# Tuning a helical minibinder against a transporter

The target is a transporter, or possibly a single domain of one.

Target sequence: MTIVKILELVGSSDNSWDDAVKNALADASKTVKHIVGIDVLGFKAEVADNKIANYKAHVKVAFSVER

The site spans a helix carrying W17, D18, V21, K22 and L25, the strand running from V36 to F43, and neighboring strands and loops. The binder is a helical miniprotein of 93 residues.

Starting sequence: SSDEEERKYVENMVKGFVKRLNKEIDAALKLFKEDRSKETKELILSELKNRRSAVKLVFDFYRGHPLYAESAKRKKALLKRYDEAIEYVKSVQ

Predicted starting complex, target first:
């Protein structure tokens, strides 16, 4: 029986939101196998000197586990 | 079955994702209509392009998934929506 479980995390990058998403996926892949989906809940940013200094992606990563 | 449970979950994730991103595009266009300065135009274009890339990455993650065909129409429509918004903002002034 397959159960879908969720990891909720924030990826970050100095470069871009797609890099922030990639970093979140990379971190999740270190922890779980069989990732079946990703949901981006928000694109966030840290601002310094009126410029984006850091991009953040708030995500949920869905993965399946065999019981 | 496990495939059906995964399909349902993925479809619901994609529906929610598409809905949120369409609202974010609407908000970006509203901001641009309220402030058409060169600075705001550049910020909105950068934001739309950067988010489009992240959205494409998320959908490309599903490529090869057994249920990809069911999400492909949503991908096409959303990326088209981004492209239309980018082109609109570029065309003003």
């Amino acid at each position: 029986m397959t159960i879908v479980k969720i990891l909720e995390l924030v990826g970050s990058s100095d470069n871009s939101w797609d890099d922030a998403v990639k970093n979140a996926l990379a971190d999740a892949s270190k922890t779980v196998k069989h990732i079946v989906g990703i949901d981006v809940l928000g694109f966030k940013a840290e601002v310094a000197d009126n410029k984006i200094a850091n991009y953040k992606a708030h995500v949920k990563v869905a993965f399946s586990v065999e019981r | 079955s496990s495939d059906e449970e995964e399909r349902k979950y993925v479809e619901n994730m994609v529906k929610g994702f598409v809905k949120r991103l369409n609202k974010e595009i609407d908000a970006a266009l509203k901001l641009f209509k309220e402030d058409r300065s060169k600075e705001t135009k550049e910020l909105i274009l950068s934001e739309l392009k950067n988010r489009r890339s992240a959205v494409k990455l998320v959908f490309d993650f599903y490529r090869g998934h057994p249920l990809y065909a069911e999400s492909a129409k949503r991908k096409k429509a959303l990326l088209k929506r981004y492209d239309e918004a980018i082109e609109y903002v570029k065309s003003v002034q």

All structures and effects on binding here are computed, not measured, and each outcome reflects how a structure prediction model rates the interface. Every candidate is built on the running best and compared with it, and its mutations carry forward only if it takes over that role.

## 1. R51Q

R51 sits in the binder's second helix. The starting design has no reliably predicted binding pose, so the arginine's contacts are unknown.

Predicted affinity increases, making this the running best. The binder now settles into place, with Q51 against the target's W17 and F43. A shorter, neutral side chain probably suits this aromatic patch better than a long, charged one.

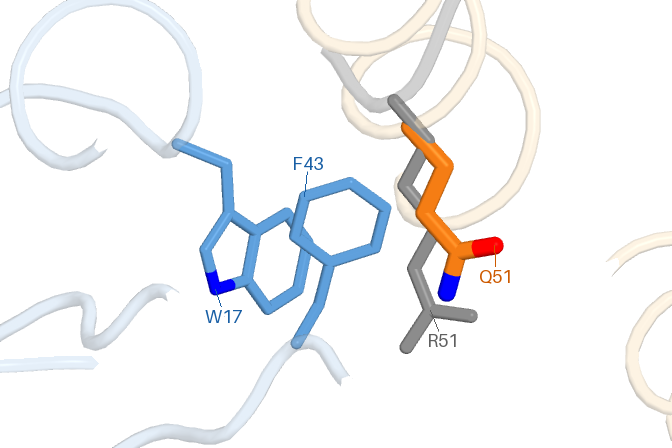
R51Q beside target W17 and F43, with the old side chain in gray, the new one in orange and target residues in blue. Throughout, dashed lines are the polar contacts of just the one model drawn; the text counts only contacts that most of the models share.

## 2. F61T

The binder's F61, further along helix 2, lies across target I35, V36, G37 and I38.

Predicted affinity decreases sharply, and the model can no longer place the binder with confidence. Threonine is small and partly polar, so it likely cannot cover the greasy surface that the ring did.

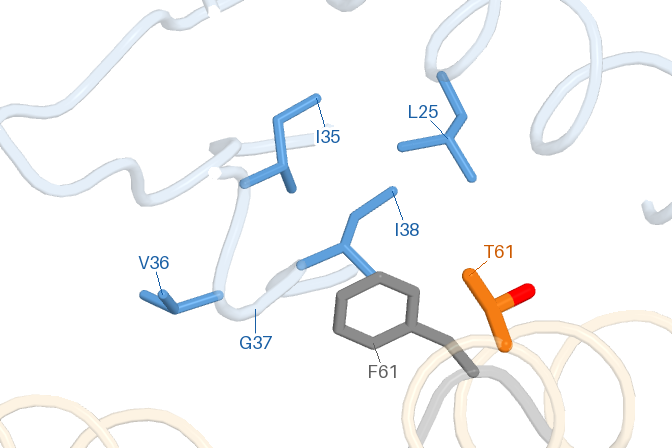
F61T with target L25 and I35 through I38.

## 3. S2N/Y9R

In the binder's first helix, S2 touches target T2, while Y9 rests on target V4 and I6.

The pair brings a large decrease in predicted affinity and leaves the pose uncertain. Putting a charge against two hydrophobic side chains is the likelier cause, though S2N may contribute.

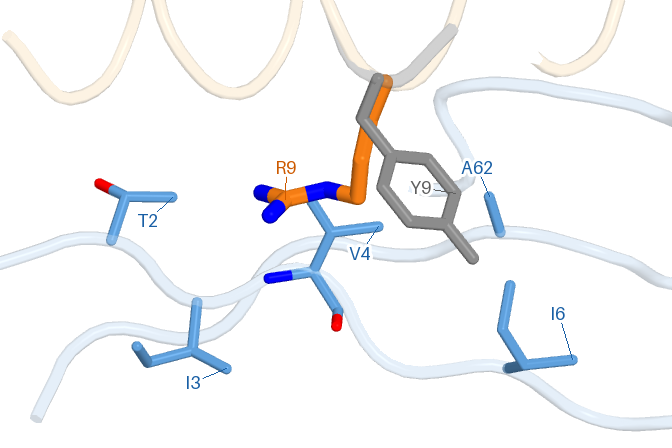
Y9R, overlaid on the earlier design's pose, with target T2, I3, V4, I6 and A62.

## 4. F17H/E47D

Binder F17, in helix 1, meets target D39 and V40. Binder E47, in helix 2, only grazes target W17.

Predicted affinity decreases steeply, and no dependable pose emerges. Histidine keeps a ring but is more polar, which may make it a poor cover for V40. The shorter acid at binder position 47 could share the blame.

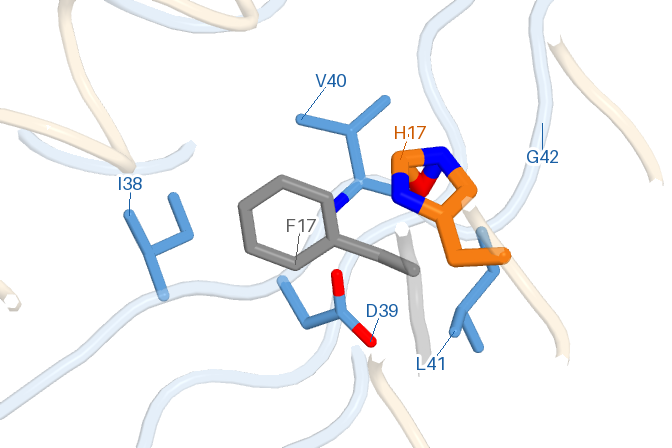
F17H with target I38 through G42.

## 5. Y9F/F61L

This candidate alters binder Y9, on target V4 and I6, and binder F61, on the target's I35 to I38 stretch.

Predicted affinity is essentially unchanged, so the running best stays. F9 keeps the same partners, suggesting that the hydroxyl is dispensable. L61 contacts target L25 and I38, and binder L57 picks up target D18. Given the threonine result, position 61 seems to need hydrophobic bulk more than a ring as such.

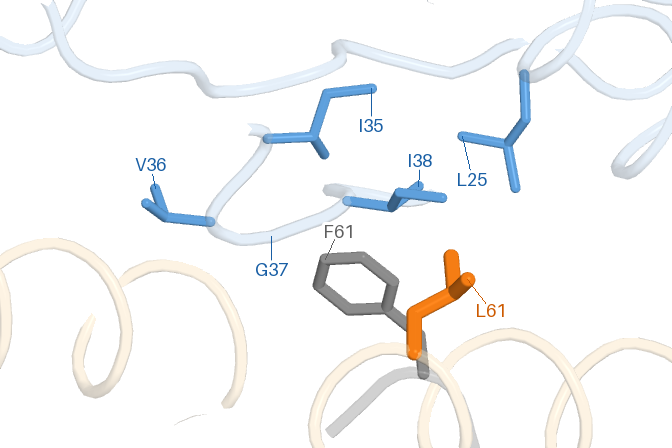
F61L with target L25 and I35 through I38.

## 6. S53G/L57F

Both binder residues face the target's helix: S53 hydrogen bonds to D18, and L57 leans on V21 and K22.

This time predicted affinity increases, and both mutations are kept. G53 only skims target D18, but F57 extends its reach to target L25, which binder F61 now touches too. Binder V55 and V58 lose contact with target F43 and V40, respectively. The ring's wider hydrophobic coverage plausibly outweighs the lost hydrogen bond, though the mutations are not tested apart.

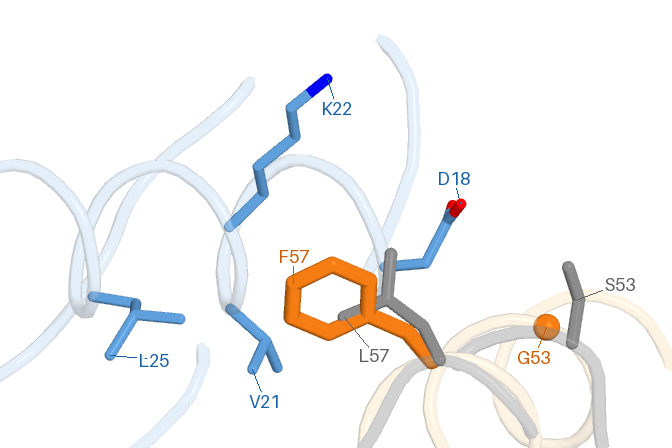
L57F and S53G with target D18, V21, K22 and L25.

## 7. E6Y

The binder's E6, early in helix 1, lies against target V36.

With tyrosine there, predicted affinity decreases dramatically and the binder's placement becomes unreliable. An aromatic ring might seem a natural partner for valine, but it may be too bulky here. Without a trustworthy pose, the cause stays open.

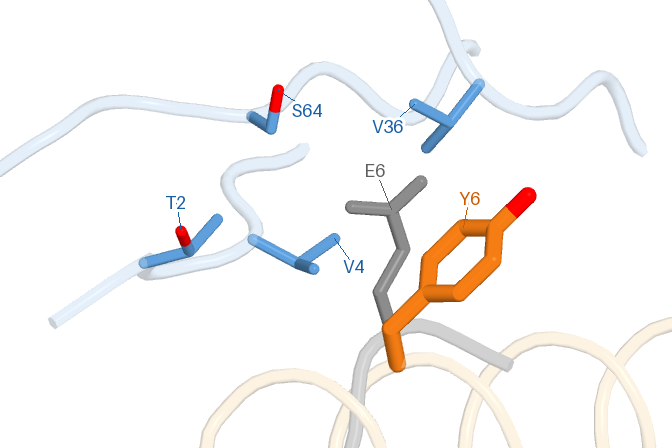
E6Y with target T2, V4, V36 and S64.

## 8. E47I

In the running best, binder E47 sits against target W17.

The swap increases predicted affinity and is carried forward. I47 has the same partner, so the gain probably comes from the kind of contact: a hydrocarbon side chain can cover tryptophan without the cost of pulling a charge away from water.

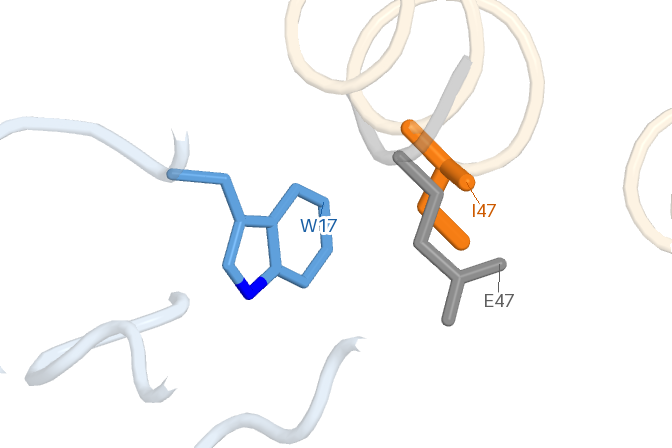
E47I beside target W17.

## 9. L21S/Q51Y

Binder L21, in helix 1, touches target F43, and binder Q51 contacts both W17 and F43 on the target.

Predicted affinity decreases. Y51 keeps both aromatic partners, but S21 makes no lasting contact. Binder I47 and N50 also lose target W17 and Y55, respectively, while binder Y62 gains target I38. Uncovering F43 may be costly, or the tyrosine may displace its neighbors.

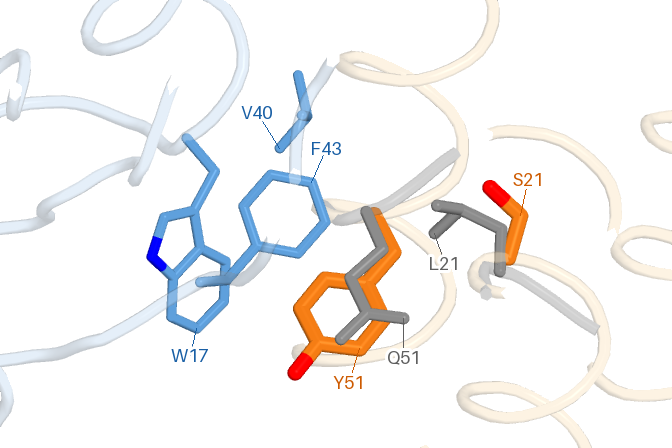
Q51Y and L21S with target W17, V40 and F43.

## 10. S2D/N50G

Binder S2 hydrogen bonds to target T2. Binder N50, in helix 2, contacts target S16, W17 and Y55 and hydrogen bonds to the backbone of W17.

An increase in predicted affinity makes this the new running best. D2 has no persistent partner, and G50 only brushes target W17. Elsewhere, binder E6 gains target V4, binder E39 gains target N50 and binder V58 gains target I38, while binder A54 leaves target D18. The mutated residues' own contacts do not explain the improvement, but removing a side chain may let the binder seat differently.

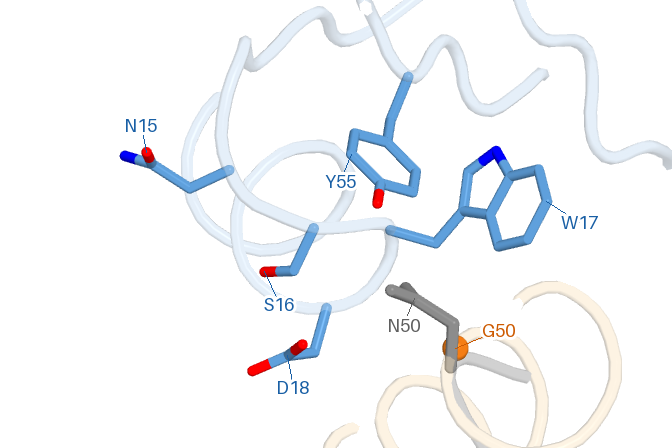
N50G with target N15, S16, W17, D18 and Y55.

## 11. Q51R

Binder Q51, still against target W17 and F43, reverts to the original arginine.

Predicted affinity decreases by a wide margin. R51 reaches both rings, but binder L21, E39 and L43 lose target F43, N50 and I52, respectively. New contacts from binder Y9 to target A62 and binder A54 to target D18 do not compensate. The longer, charged side chain seems to disturb the surrounding fit, consistent with the first candidate.

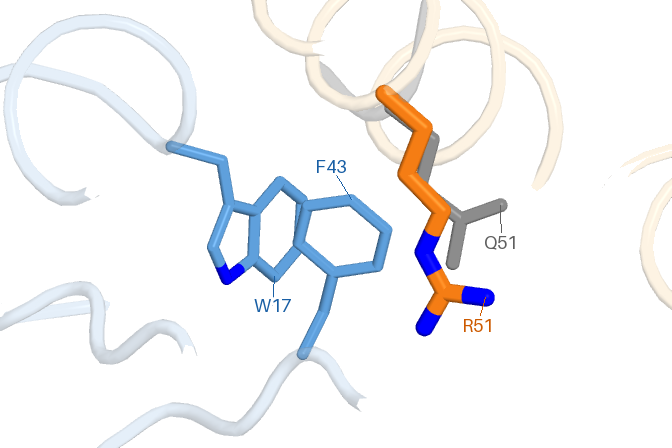
Q51R beside target W17 and F43.

## 12. L21D/V58W

On the binder, L21 meets target F43, and V58, in helix 2, meets target I38.

The result is a steep decrease in predicted affinity, with no convincing pose. Either mutation could be responsible: aspartate puts a charge beside a hydrophobic ring, and tryptophan needs far more room than valine.

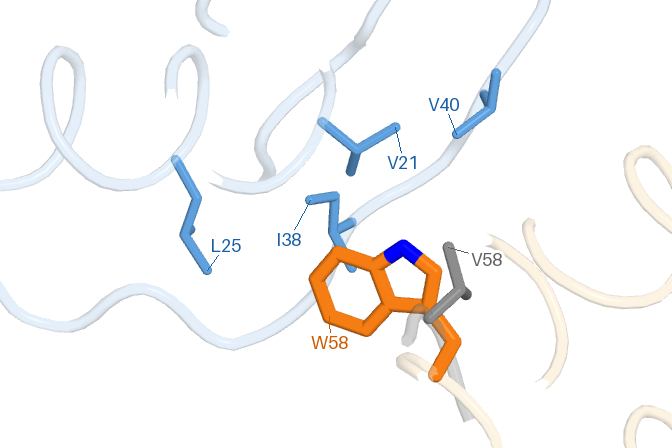
V58W, overlaid on the earlier design's pose, with target V21, L25, I38 and V40.

## 13. L43Q

The binder's L43, in helix 2, rests on target I52.

This single mutation greatly decreases predicted affinity. Q43 finds no regular partner, and binder E39 loses target N50, although binder Y9 and A54 gain target A62 and D18. The leucine likely pins down this end of the interface through a hydrophobic contact that an amide cannot replace.

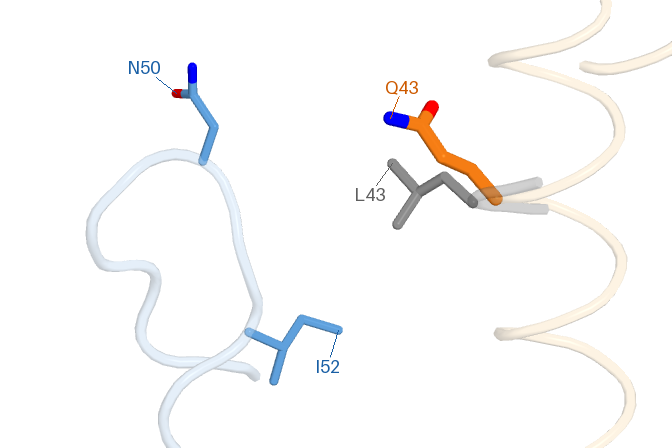
L43Q with target N50 and I52.

## 14. Q51N/F61D

Binder Q51 contacts target W17 and F43, while binder F61 spans target L25 and I35 through I38.

Predicted affinity decreases drastically, and the model is unsure where the binder goes. A charge on the hydrophobic patch is the leading suspect, since threonine alone at position 61 also unsettled the pose. The effect of the shorter amide at 51 cannot be separated out.

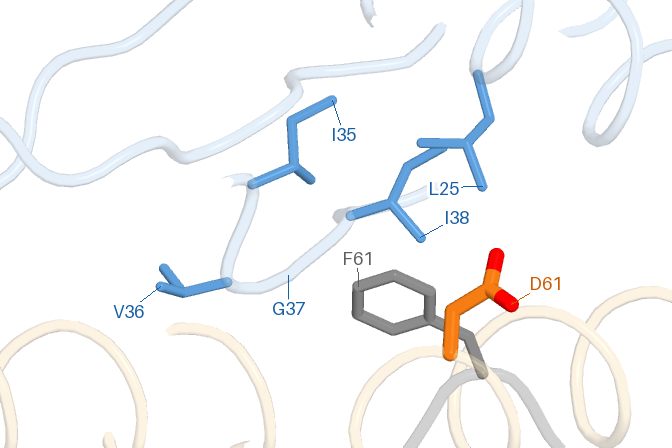
F61D with target L25 and I35 through I38.

## 15. R20L/G53A

Binder R20, in helix 1, forms a salt bridge with target D39, hydrogen bonds to the backbone of target V40 and touches target L41. Binder G53 lies just within reach of target D18.

Together, the mutations strongly decrease predicted affinity. L20 retains only a faint contact with target L41. Binder A53 and A54 now meet target D18, and binder E39 loses target N50. Giving up arginine's polar interactions is the likeliest cause, though the added methyl at 53 may also crowd the target's helix.

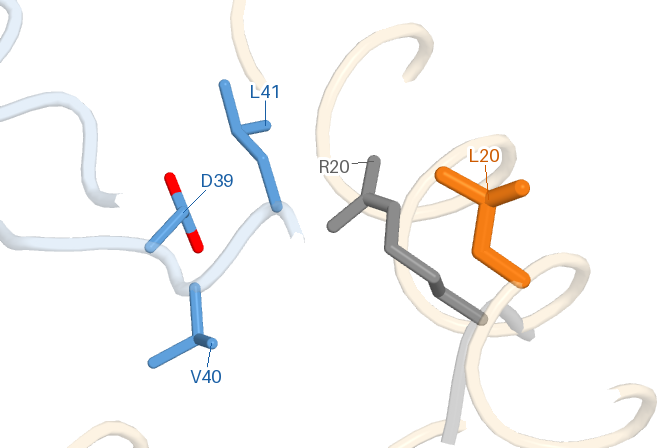
R20L with target D39, V40 and L41.

## 16. D3N

Binder D3, near the start of helix 1, makes only glancing contact with target T2.

Predicted affinity decreases. N3 has no consistent partner, and binder E6, E39 and L43 lose target V4, N50 and I52, while binder Y9 gains target A62. The original light contact hardly explains this. One possibility is that the negative charge helps stabilize the beginning of the helix.

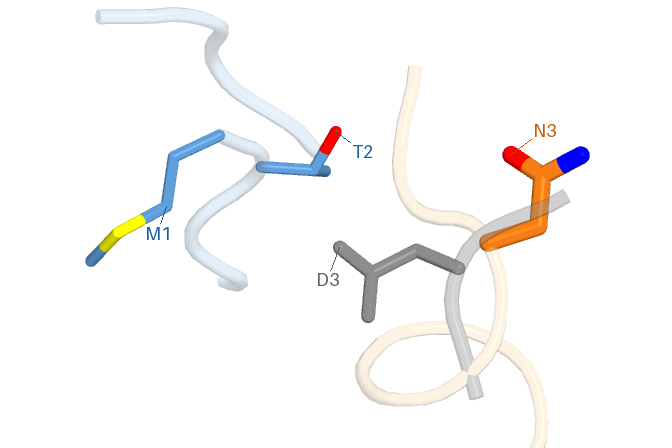
D3N with target M1 and T2.

## 17. V58F

Binder V58 sits against target I38, and here it is mutated alone.

The decrease in predicted affinity is large. F58 still touches I38, but binder L43 loses target I52 as binder Y9 gains target A62. The ring may wedge the helix out of position, which would also fit the earlier candidate with tryptophan here.

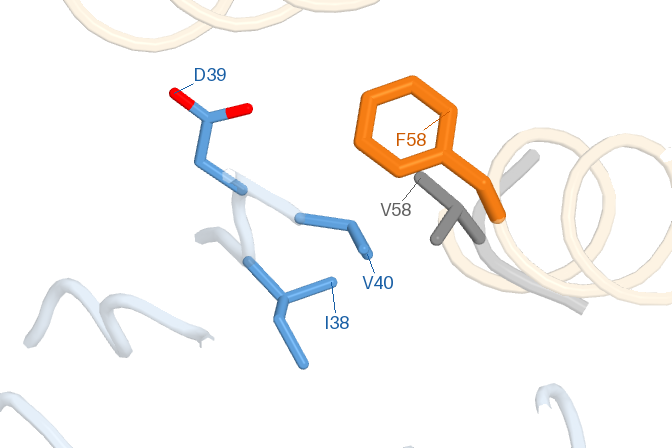
V58F with target I38, D39 and V40.

## 18. L21I/H65K

Binder L21 contacts target F43, and binder H65, in the loop after helix 2, grazes target V36.

Predicted affinity increases, and both mutations are adopted. I21 stays on F43, while K65 lightly touches target I35. Binder E24 joins in at target F43, binder A54 regains target D18, and binder V58 loses target I38. Isoleucine keeps the hydrophobic character that serine and aspartate lacked and may improve the fit, but the lysine could also contribute.

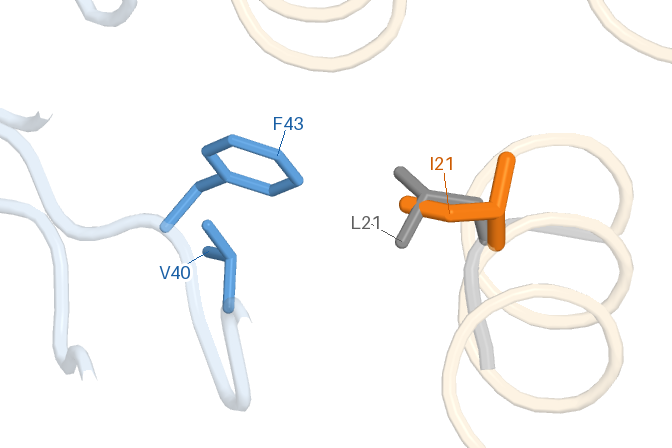
L21I with target V40 and F43.

## The resulting design

The best design overall is candidate 18, which carries S2D/L21I/E47I/N50G/Q51/S53G/L57F/H65K, with Q51 coming from the original R51Q mutation. Its predicted affinity is far higher than at the start, and its interface is confidently modelled. In this structure, binder D2 does find partners, hydrogen bonding to the backbone of target M1 and T2.

Final sequence: SDDEEERKYVENMVKGFVKRINKEIDAALKLFKEDRSKETKELILSILKGQRGAVKFVFDFYRGKPLYAESAKRKKALLKRYDEAIEYVKSVQ

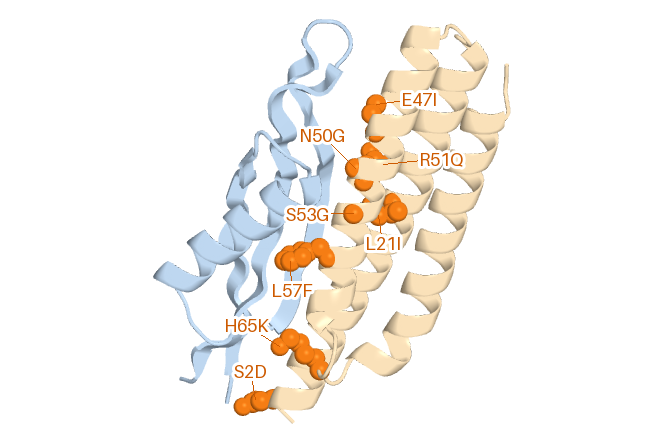
The whole final complex, with the target in pale blue, the binder in pale orange and side chains that differ from the start as orange spheres.

## What this target wants from a binder

The predictions favor broad hydrophobic coverage. On binder helix 2, that means leucine at 43 for target I52, isoleucine at 47 for W17, and a large nonpolar residue at 61 for I35 through I38. Neutral glutamine at 51 suits target W17 and F43. Phenylalanine at 57, on the target's helix, and glycines at 50 and 53 also feature, though each arrived with another mutation.

On binder helix 1, the modelled interface uses aromatics at 9 for target V4 and I6 and at 17 for V40, plus an aliphatic residue at 21 for F43. Binder R20 supplies a salt bridge to target D39, and binder Y62 hydrogen bonds to the backbone of target I38. Binder M13 lies along the same strand, though it was never varied.

The predictions argue against polar replacements at binder positions 43 and 61, arginine at 51 and removing the charge at 3. With less certainty, they also disfavor polar residues at 9, 17 and 21 and losing R20. Extra bulk has limits too: aromatic rings at 6 and 58 sharply decrease predicted affinity, even though both positions face hydrophobic target residues.